Designing a minibinder against a YHS domain protein

The target was the YHS domain-containing (seleno)protein from Algimonas.

Target sequence: MNNFLKSTVIATAIALGTTSAILTTPAFAIDEVSIAGSTADAPNLAVQGYDVVSYRSGDAPVVGAATYSAQFEGATYRFASQANLDTFNADPARFVPVYGGFCAYGVAKGKKFDADPLAYTVVNDRLYLNLNKKIQKKWLKKRDKYIDQAEGNWADIEHVAIGDL

Starting binder sequence: MDDLEAFLEELKEEGLDEELYDRVAARYRAGIPDDEFYLDLFELILQSPKAFPQEVGQKFMREWNAQ

Predicted complex (target, then binder):
């Protein structure tokens, strides 16, 4: 159970008695997904609200709306249309960015850094994000090497809190 | 203390790539927060085997992206 500074970890009592042990998780601590840009009105927001299906349309990705949203693996994804929401719901794992949307260059180095939703590459039907376009340029120069490294690292760091890396 | 100064001092004690550290420290002291400074700073952060406060590293990367 991941614990964050502002919340008490809450465990529901497992005894039939009346004692409640409260296990709380931090409101914005998902180890597996970058939720940078989340707010009290948009908690656990993935990809800063960009429509993950829109990365496949050949145009620049677009910001989704609160009215078209889905939850997947603890994070909220937003979409620009009902059609994109329906497309996502048919196969969510296909559209979410690799490495929880953390910078693919950072993961190749064993670290989790939030990414720029506009610094993206779609290759072999998988969405990769980078910290920014300057890091993306560096990553692209040795893309296959960094993907190999990140695949090796992600299994080890996926469930590890950023502060432990 | 300046967060970056404290961060750089901690990295120096780890015995990381000293040439990279020297470049980052020199540009910081000269007041030159350009792309080269942040690229090198990011590489230095990524080399560290220790967990650093994520707030410090993420803060500098957010600062870079705000330019």

Every structure and every verdict on binding here was predicted by computation, and none was measured.

The first design put glutamine in place of Phe42, methionine in place of Ile45 and lysine in place of Gln58 on the binder. By the model, it was far less likely to bind than the start, our initial incumbent. Phe42, on helix 3, had lain against the target's Tyr105, Phe113, Leu131 and Ile135, while Ile45 and the helix 4 residue Gln58 also met that same Phe113. The variant could not be placed reliably, so we can only infer that polar groups suited this hydrophobic patch poorly.

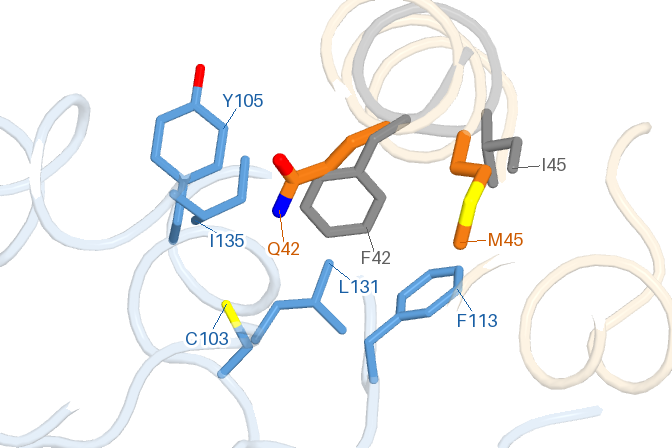
Glutamine in place of Phe42 and methionine in place of Ile45, overlaid on the earlier pose, with old side chains gray, new ones orange and the target's Tyr105, Phe113, Leu131 and Ile135 blue. In every panel, a dashed line is a polar contact in that particular model; the text follows the consensus of the predictions, so the two can differ.

Next came arginine in place of Leu39, leucine in place of Lys50 and asparagine in place of Trp64, a combination predicted to bind far more weakly. On helix 4, Trp64 had covered the target's Leu131, Asn132, Lys134 and Ile135. Leu39 had only grazed target Ile135, and the loop residue Lys50 had hydrogen-bonded through its backbone to target Lys111. Losing the broad indole ring was a plausible cause, but no dependable pose emerged to check.

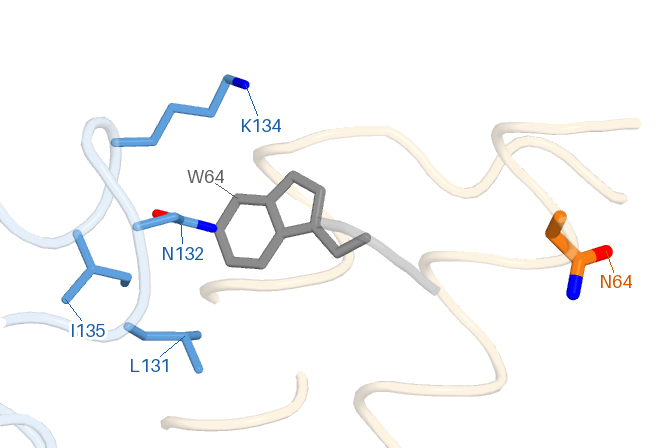
Asparagine in place of Trp64, overlaid on the earlier pose beside the target's Leu131, Asn132, Lys134 and Ile135.

Leucine in place of Phe42, on its own, was inferior by the score. The leucine still reached the target's Phe113, Leu131 and Ile135, but no longer its Tyr105. Being hydrophobic was apparently not enough here, and the length and flat face of an aromatic ring seemed to matter.

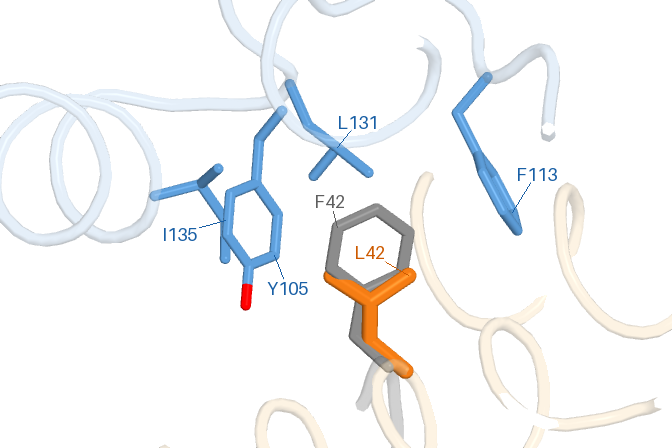
Leucine in place of Phe42, among the target's Tyr105, Phe113, Leu131 and Ile135.

Alanine in place of Phe42 was predicted to destabilize the complex greatly. Of the ring's four target partners, the methyl group only brushed Ile135, and the binder's neighboring Glu43 also stopped resting against target Tyr105. From phenylalanine to leucine to alanine, then, the penalty grew as the side chain shrank, as we would expect if hydrophobic surface were being left uncovered.

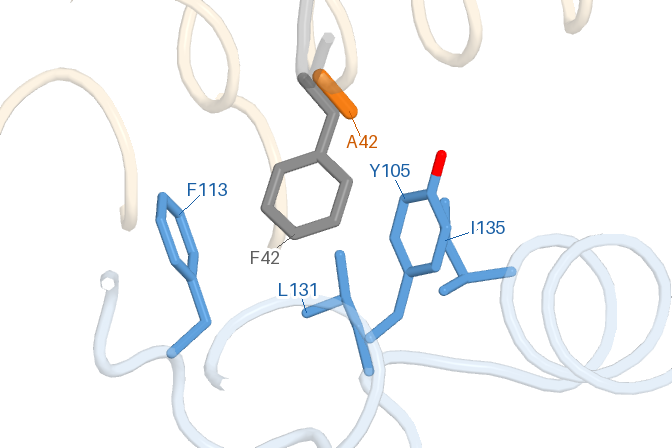
Alanine in place of Phe42, facing the target's Tyr105, Phe113, Leu131 and Ile135.

The fifth design combined aspartate in place of Glu43, tyrosine in place of Leu46 and glutamine in place of Asn65, and it was far inferior by the score. The shorter acid kept a salt bridge to the target's Lys138 but lost its hydrogen bond and packing with Tyr105. Leu46, on helix 3, had nestled among target Tyr105, Lys109, Lys111 and Phe113, whereas tyrosine met only Lys109. Gln65 preserved a hydrogen bond to the backbone of target Leu131, so suspicion fell mainly on the other two replacements.

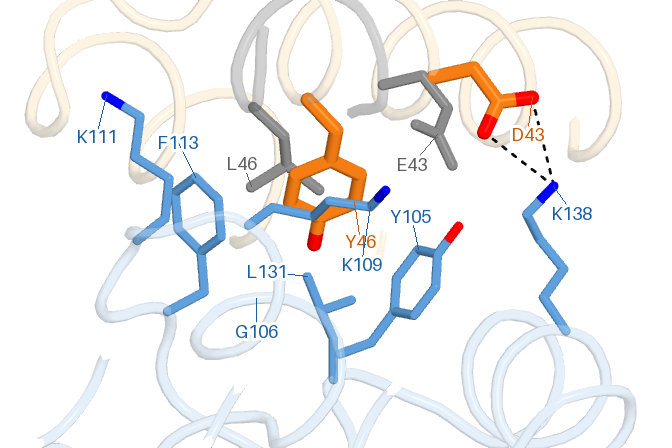
Tyrosine in place of Leu46 and aspartate in place of Glu43, with the target's Tyr105, Lys109, Lys111, Phe113 and Lys138.

With tyrosine in place of Phe42, asparagine in place of Glu43 and glycine in place of Asn65, the binder was predicted to bind much more weakly. Tyrosine kept the old ring's partners and added a hydrogen bond to the backbone of target Gly106. Neutral Asn43, however, scarcely reached the target's Tyr105 and Lys138, and Gly65 gave up hydrogen bonds to its Leu131 and Asn132. Those polar losses looked the likelier explanation, and glycine may also have loosened the end of helix 4.

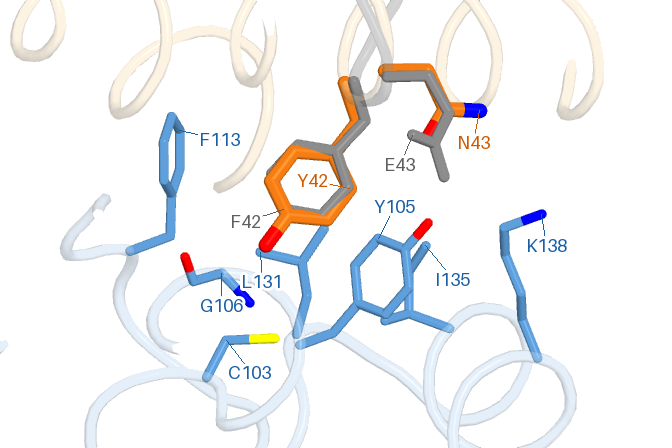
Tyrosine in place of Phe42 and asparagine in place of Glu43, near the target's Tyr105, Gly106, Phe113 and Lys138.

Methionine in place of Gln54, on helix 4, left the design about as likely to bind, by the model. Glutamine had leaned on the target's Ile162, and methionine reached both that residue and Phe113. An extra hydrophobic contact thus brought no clear benefit, and the starting design remained the incumbent.

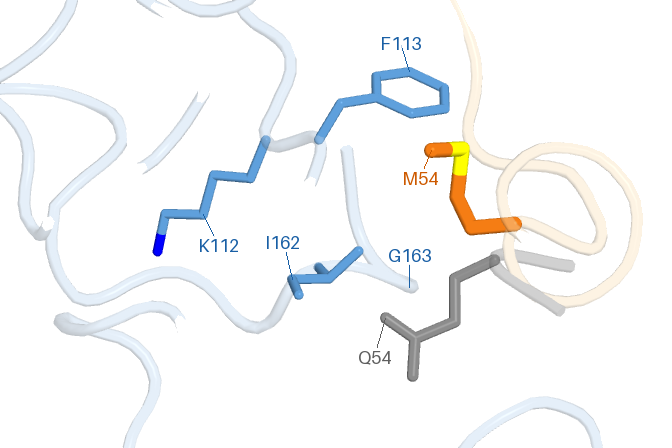
Methionine in place of Gln54, beside the target's Phe113 and Ile162.

One position along, isoleucine in place of Glu55 was expected to help. Glutamate had made no lasting contact with the target, whereas isoleucine settled against its Gly163. Elsewhere, the binder's Leu39, Ala51 and Asn65 gained packing with the target's Ile135, Gly163 and Asn132, respectively. Glycine leaves the backbone exposed, and a nonpolar side chain probably covered that spot more comfortably than a charged one. This design became the incumbent.

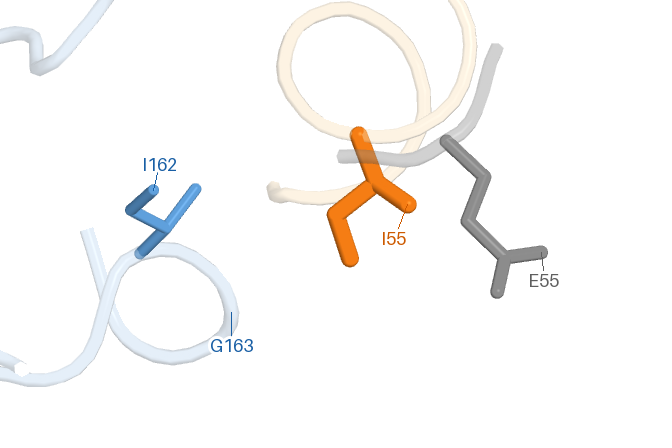
Isoleucine in place of Glu55, beside the target's Ile162 and Gly163.

Onto that background went glutamine in place of Pro33, isoleucine in place of Leu39 and serine in place of Ala51. The result was predicted to bind more tightly. Ser51, on helix 4, kept alanine's contact with target Gly163 and added a hydrogen bond to its backbone. Loop position 33 had no steady partner before or after, and Ile39 only skimmed the target's Lys134 and Ile135, where leucine had packed. The new hydrogen bond was an appealing explanation, though never tested alone. All three replacements joined Ile55 in the new incumbent.

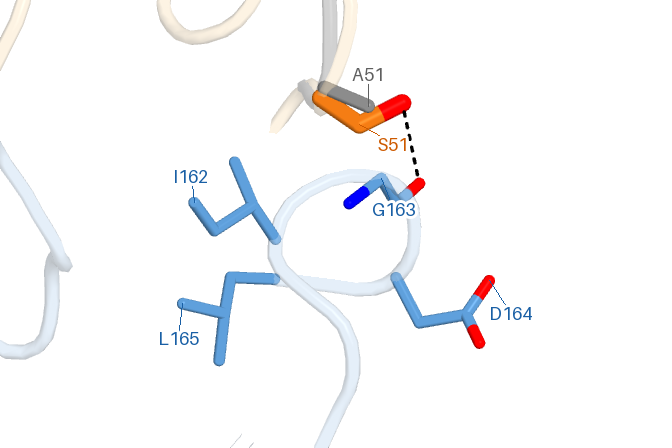
Serine in place of Ala51, with the target's Ile162, Gly163, Asp164 and Leu165.

Serine in place of Glu36 came out level with the incumbent by the score. Neither side chain at this helix 3 position engaged the target consistently, which probably explains why removing the charge mattered so little. The replacement was not kept.

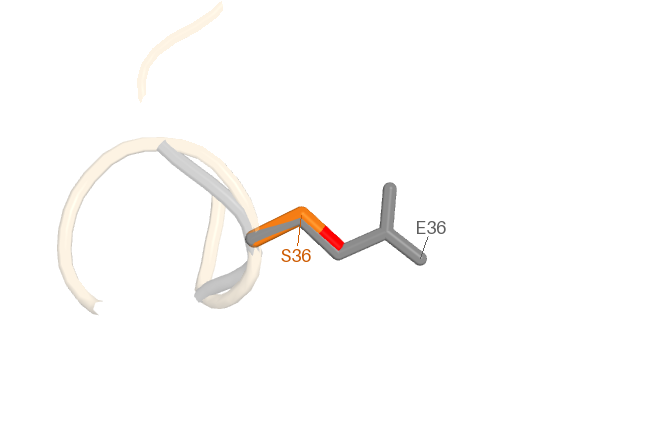
Serine in place of Glu36, with no target residue near enough to be drawn.

Another design carried leucine in place of Ile45, glycine in place of Leu46 and arginine in place of Pro49, and the model found it less likely to bind. Leu45 still met the target's Phe113, and loop position 49 stayed at the fringe of the interface. Gly46, however, lost leucine's packing and was left just brushing target Lys109 and Lys111. That gap, together with glycine's poor fit to a helix, was the most plausible cause, despite a new salt bridge from binder Glu43 to target Lys109.

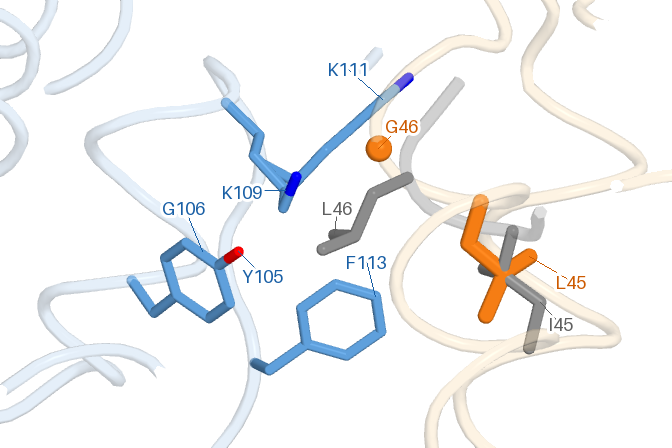
Glycine in place of Leu46 and leucine in place of Ile45, near the target's Tyr105, Lys109, Lys111 and Phe113.

Aspartate in place of Glu43, glutamate in place of Gln54 and isoleucine in place of Met61 were together expected to hurt. In this incumbent, Gln54 hydrogen-bonded to the target backbone at Lys112 and Ile162. Glutamate, which lacks the amide's hydrogen donor, made neither bond. Asp43 this time held on to target Tyr105 and Lys138, and Ile61 kept methionine's partners, target Phe113 and Leu131. The binder's Asn65 also lost its bond to the backbone of target Leu131, so the cost may have been spread along helix 4.

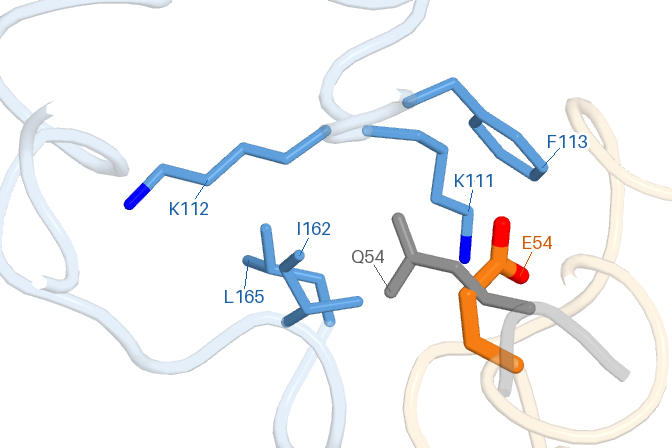
Glutamate in place of Gln54, among the target's Lys111, Lys112, Phe113, Ile162 and Leu165.

Proline in place of Leu46 was predicted to destabilize the complex severely. It retained contact with the target's Lys109 and Lys111 but lost the aromatic pair, Tyr105 and Phe113. Like tyrosine and glycine before it, proline failed to reproduce leucine's fit against those rings. Having no backbone amide hydrogen, it may have distorted helix 3 as well.

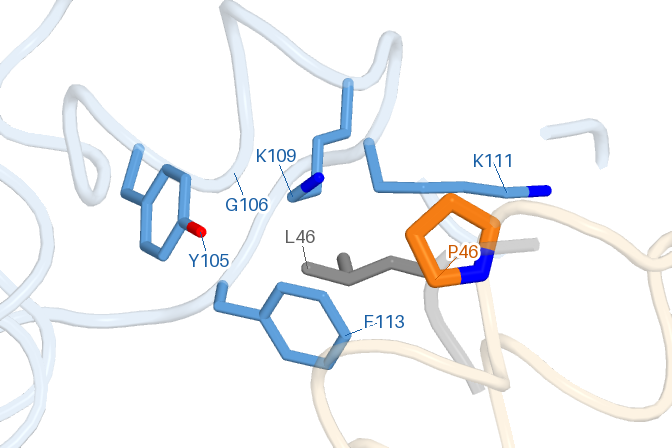
Proline in place of Leu46, facing the target's Tyr105, Lys109, Lys111 and Phe113.

Then came asparagine in place of Ile39, methionine in place of Gln58 and valine in place of Met61. By the score, this design was much inferior. Gln58 had both lain against target Phe113 and hydrogen-bonded to the backbone of the adjacent Lys112. Methionine did neither, and merely grazed target Asp114. Val61 kept the old partners and Asn39 gained a hydrogen bond to target Lys138, which made position 58 the leading suspect without isolating it.

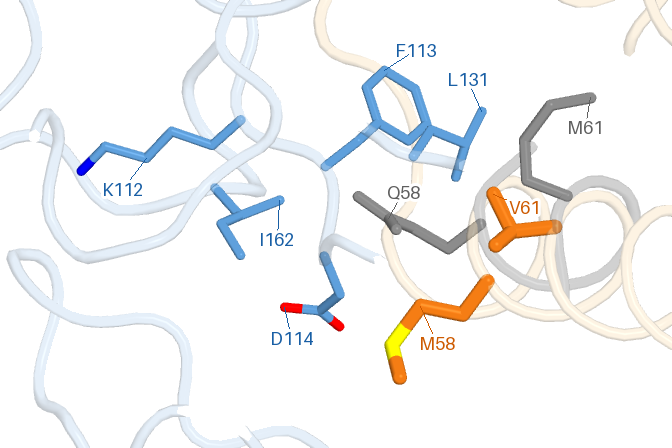
Methionine in place of Gln58 and valine in place of Met61, with the target's Lys112, Phe113, Asp114 and Leu131.

Isoleucine in place of Gln54 was expected neither to help nor to hurt. It gave up glutamine's hydrogen bonds and rested against the target's Lys111, Phe113 and Gly163. Meanwhile, binder Ser51 lost its hold on that glycine, and binder Lys50 gained contact with target Leu165. Nonpolar packing may have offset the missing bonds, and the tie cautioned against giving Ser51 too much credit. The incumbent kept its glutamine.

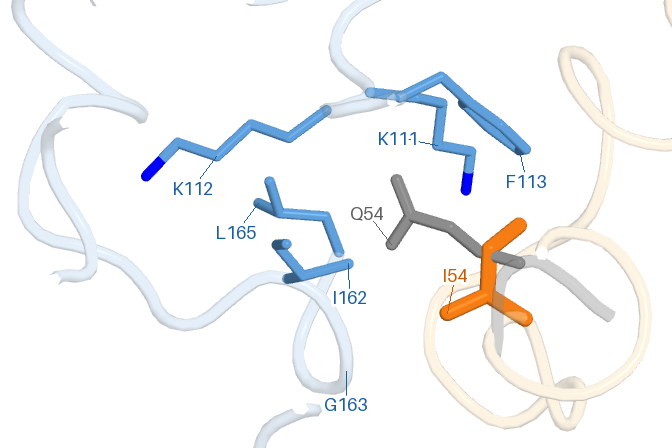
Isoleucine in place of Gln54, near the target's Lys111, Phe113, Ile162 and Gly163.

A design with tyrosine in place of Lys50, tyrosine in place of Gln58 and valine in place of Trp64 was far less likely to bind, by the model. Position 50 remained marginal, while Tyr58 found no steady partner where glutamine had held target Lys112 and Phe113. Val64 offered only a backbone hydrogen bond to target Asn132, in exchange for all of tryptophan's packing. Either loss could have been costly, and both echoed earlier designs.

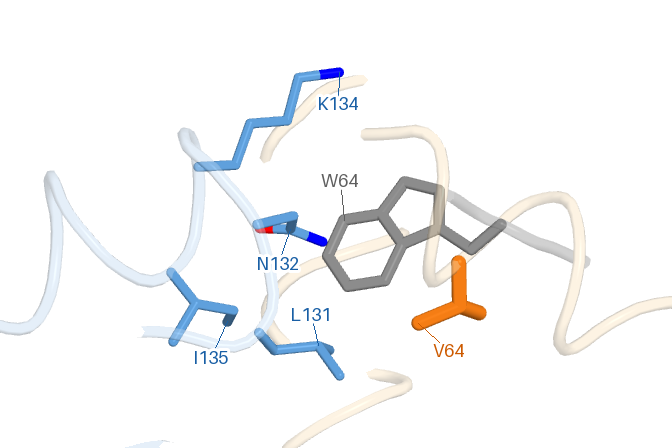
Valine in place of Trp64, beside the target's Leu131, Asn132, Lys134 and Ile135.

Tyrosine in place of Phe42, now alone, was predicted to bind about as tightly as the incumbent, and was not adopted. Its ring kept the target's Tyr105, Phe113, Leu131 and Ile135 and also reached Cys103. The site appeared to accept either aromatic residue, which suggested that the sixth design had suffered from its replacements at positions 43 and 65.

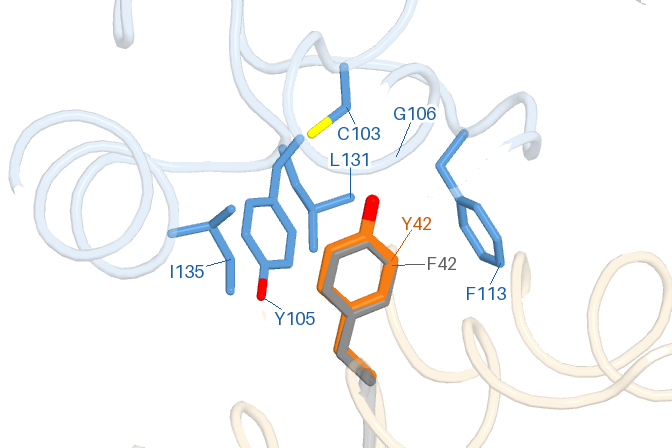
Tyrosine in place of Phe42, among the target's Cys103, Tyr105, Phe113, Leu131 and Ile135.

Glutamate in place of Ile45 was predicted to destabilize the complex. Isoleucine had pressed against the target's Phe113, whereas glutamate made only glancing contact with that ring and with Lys111, forming no salt bridge. A carboxylate is costly to strip of water, and it was probably a poor substitute for hydrocarbon beside an aromatic ring.

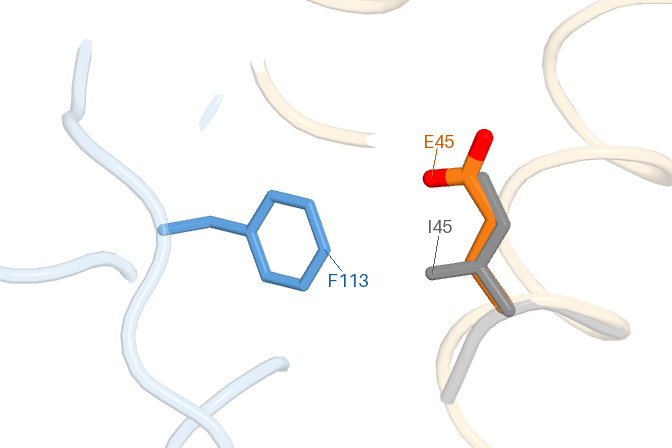
Glutamate in place of Ile45, beside the target's Phe113.

The best design overall was therefore the ninth, superior to the start by the score and with a confidently predicted interface. It carried glutamine in place of Pro33, isoleucine in place of Leu39, serine in place of Ala51 and isoleucine in place of Glu55.

Final binder sequence: MDDLEAFLEELKEEGLDEELYDRVAARYRAGIQDDEFYIDLFELILQSPKSFPQIVGQKFMREWNAQ

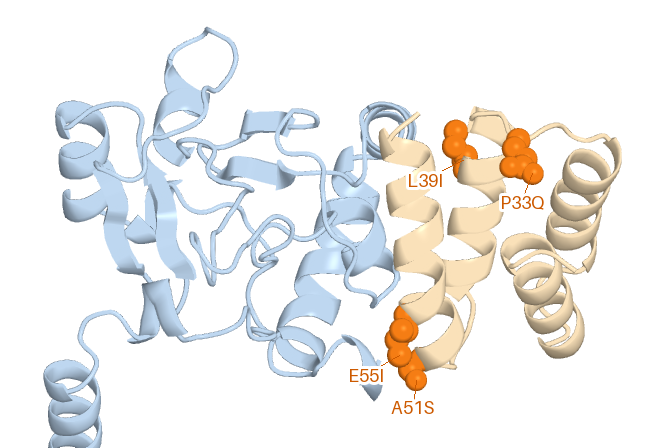
The whole final complex, with the target pale blue, the binder pale orange and the side chains that differ from the start as orange spheres.

So what did this target want from a binder? The predictions favored hydrophobic cover for its Tyr105, Phe113, Leu131 and Ile135. On the binder, that meant an aromatic ring at position 42, a nonpolar side chain such as isoleucine at 45, and leucine at 46. Designs with several replacements also pointed, less directly, to a large ring at 64, glutamate at 43 to reach the target's Tyr105 and Lys138, and amides at 58 and 65 to hydrogen-bond with its backbone. The binder's Met61 added nonpolar cover, and its Asp35, never varied, paired with target Lys134.

The predicted gains came at the edge of that core, in designs with isoleucine at 55 and then serine at 51 near the target's Gly163, although serine arrived with two other replacements. Binder position 54 tolerated methionine or isoleucine, and position 36 tolerated serine. The predictions disfavored shrinking the side chain at 42, putting an acid at 45 or a helix breaker at 46, and combinations that stripped away Gln58 or Trp64.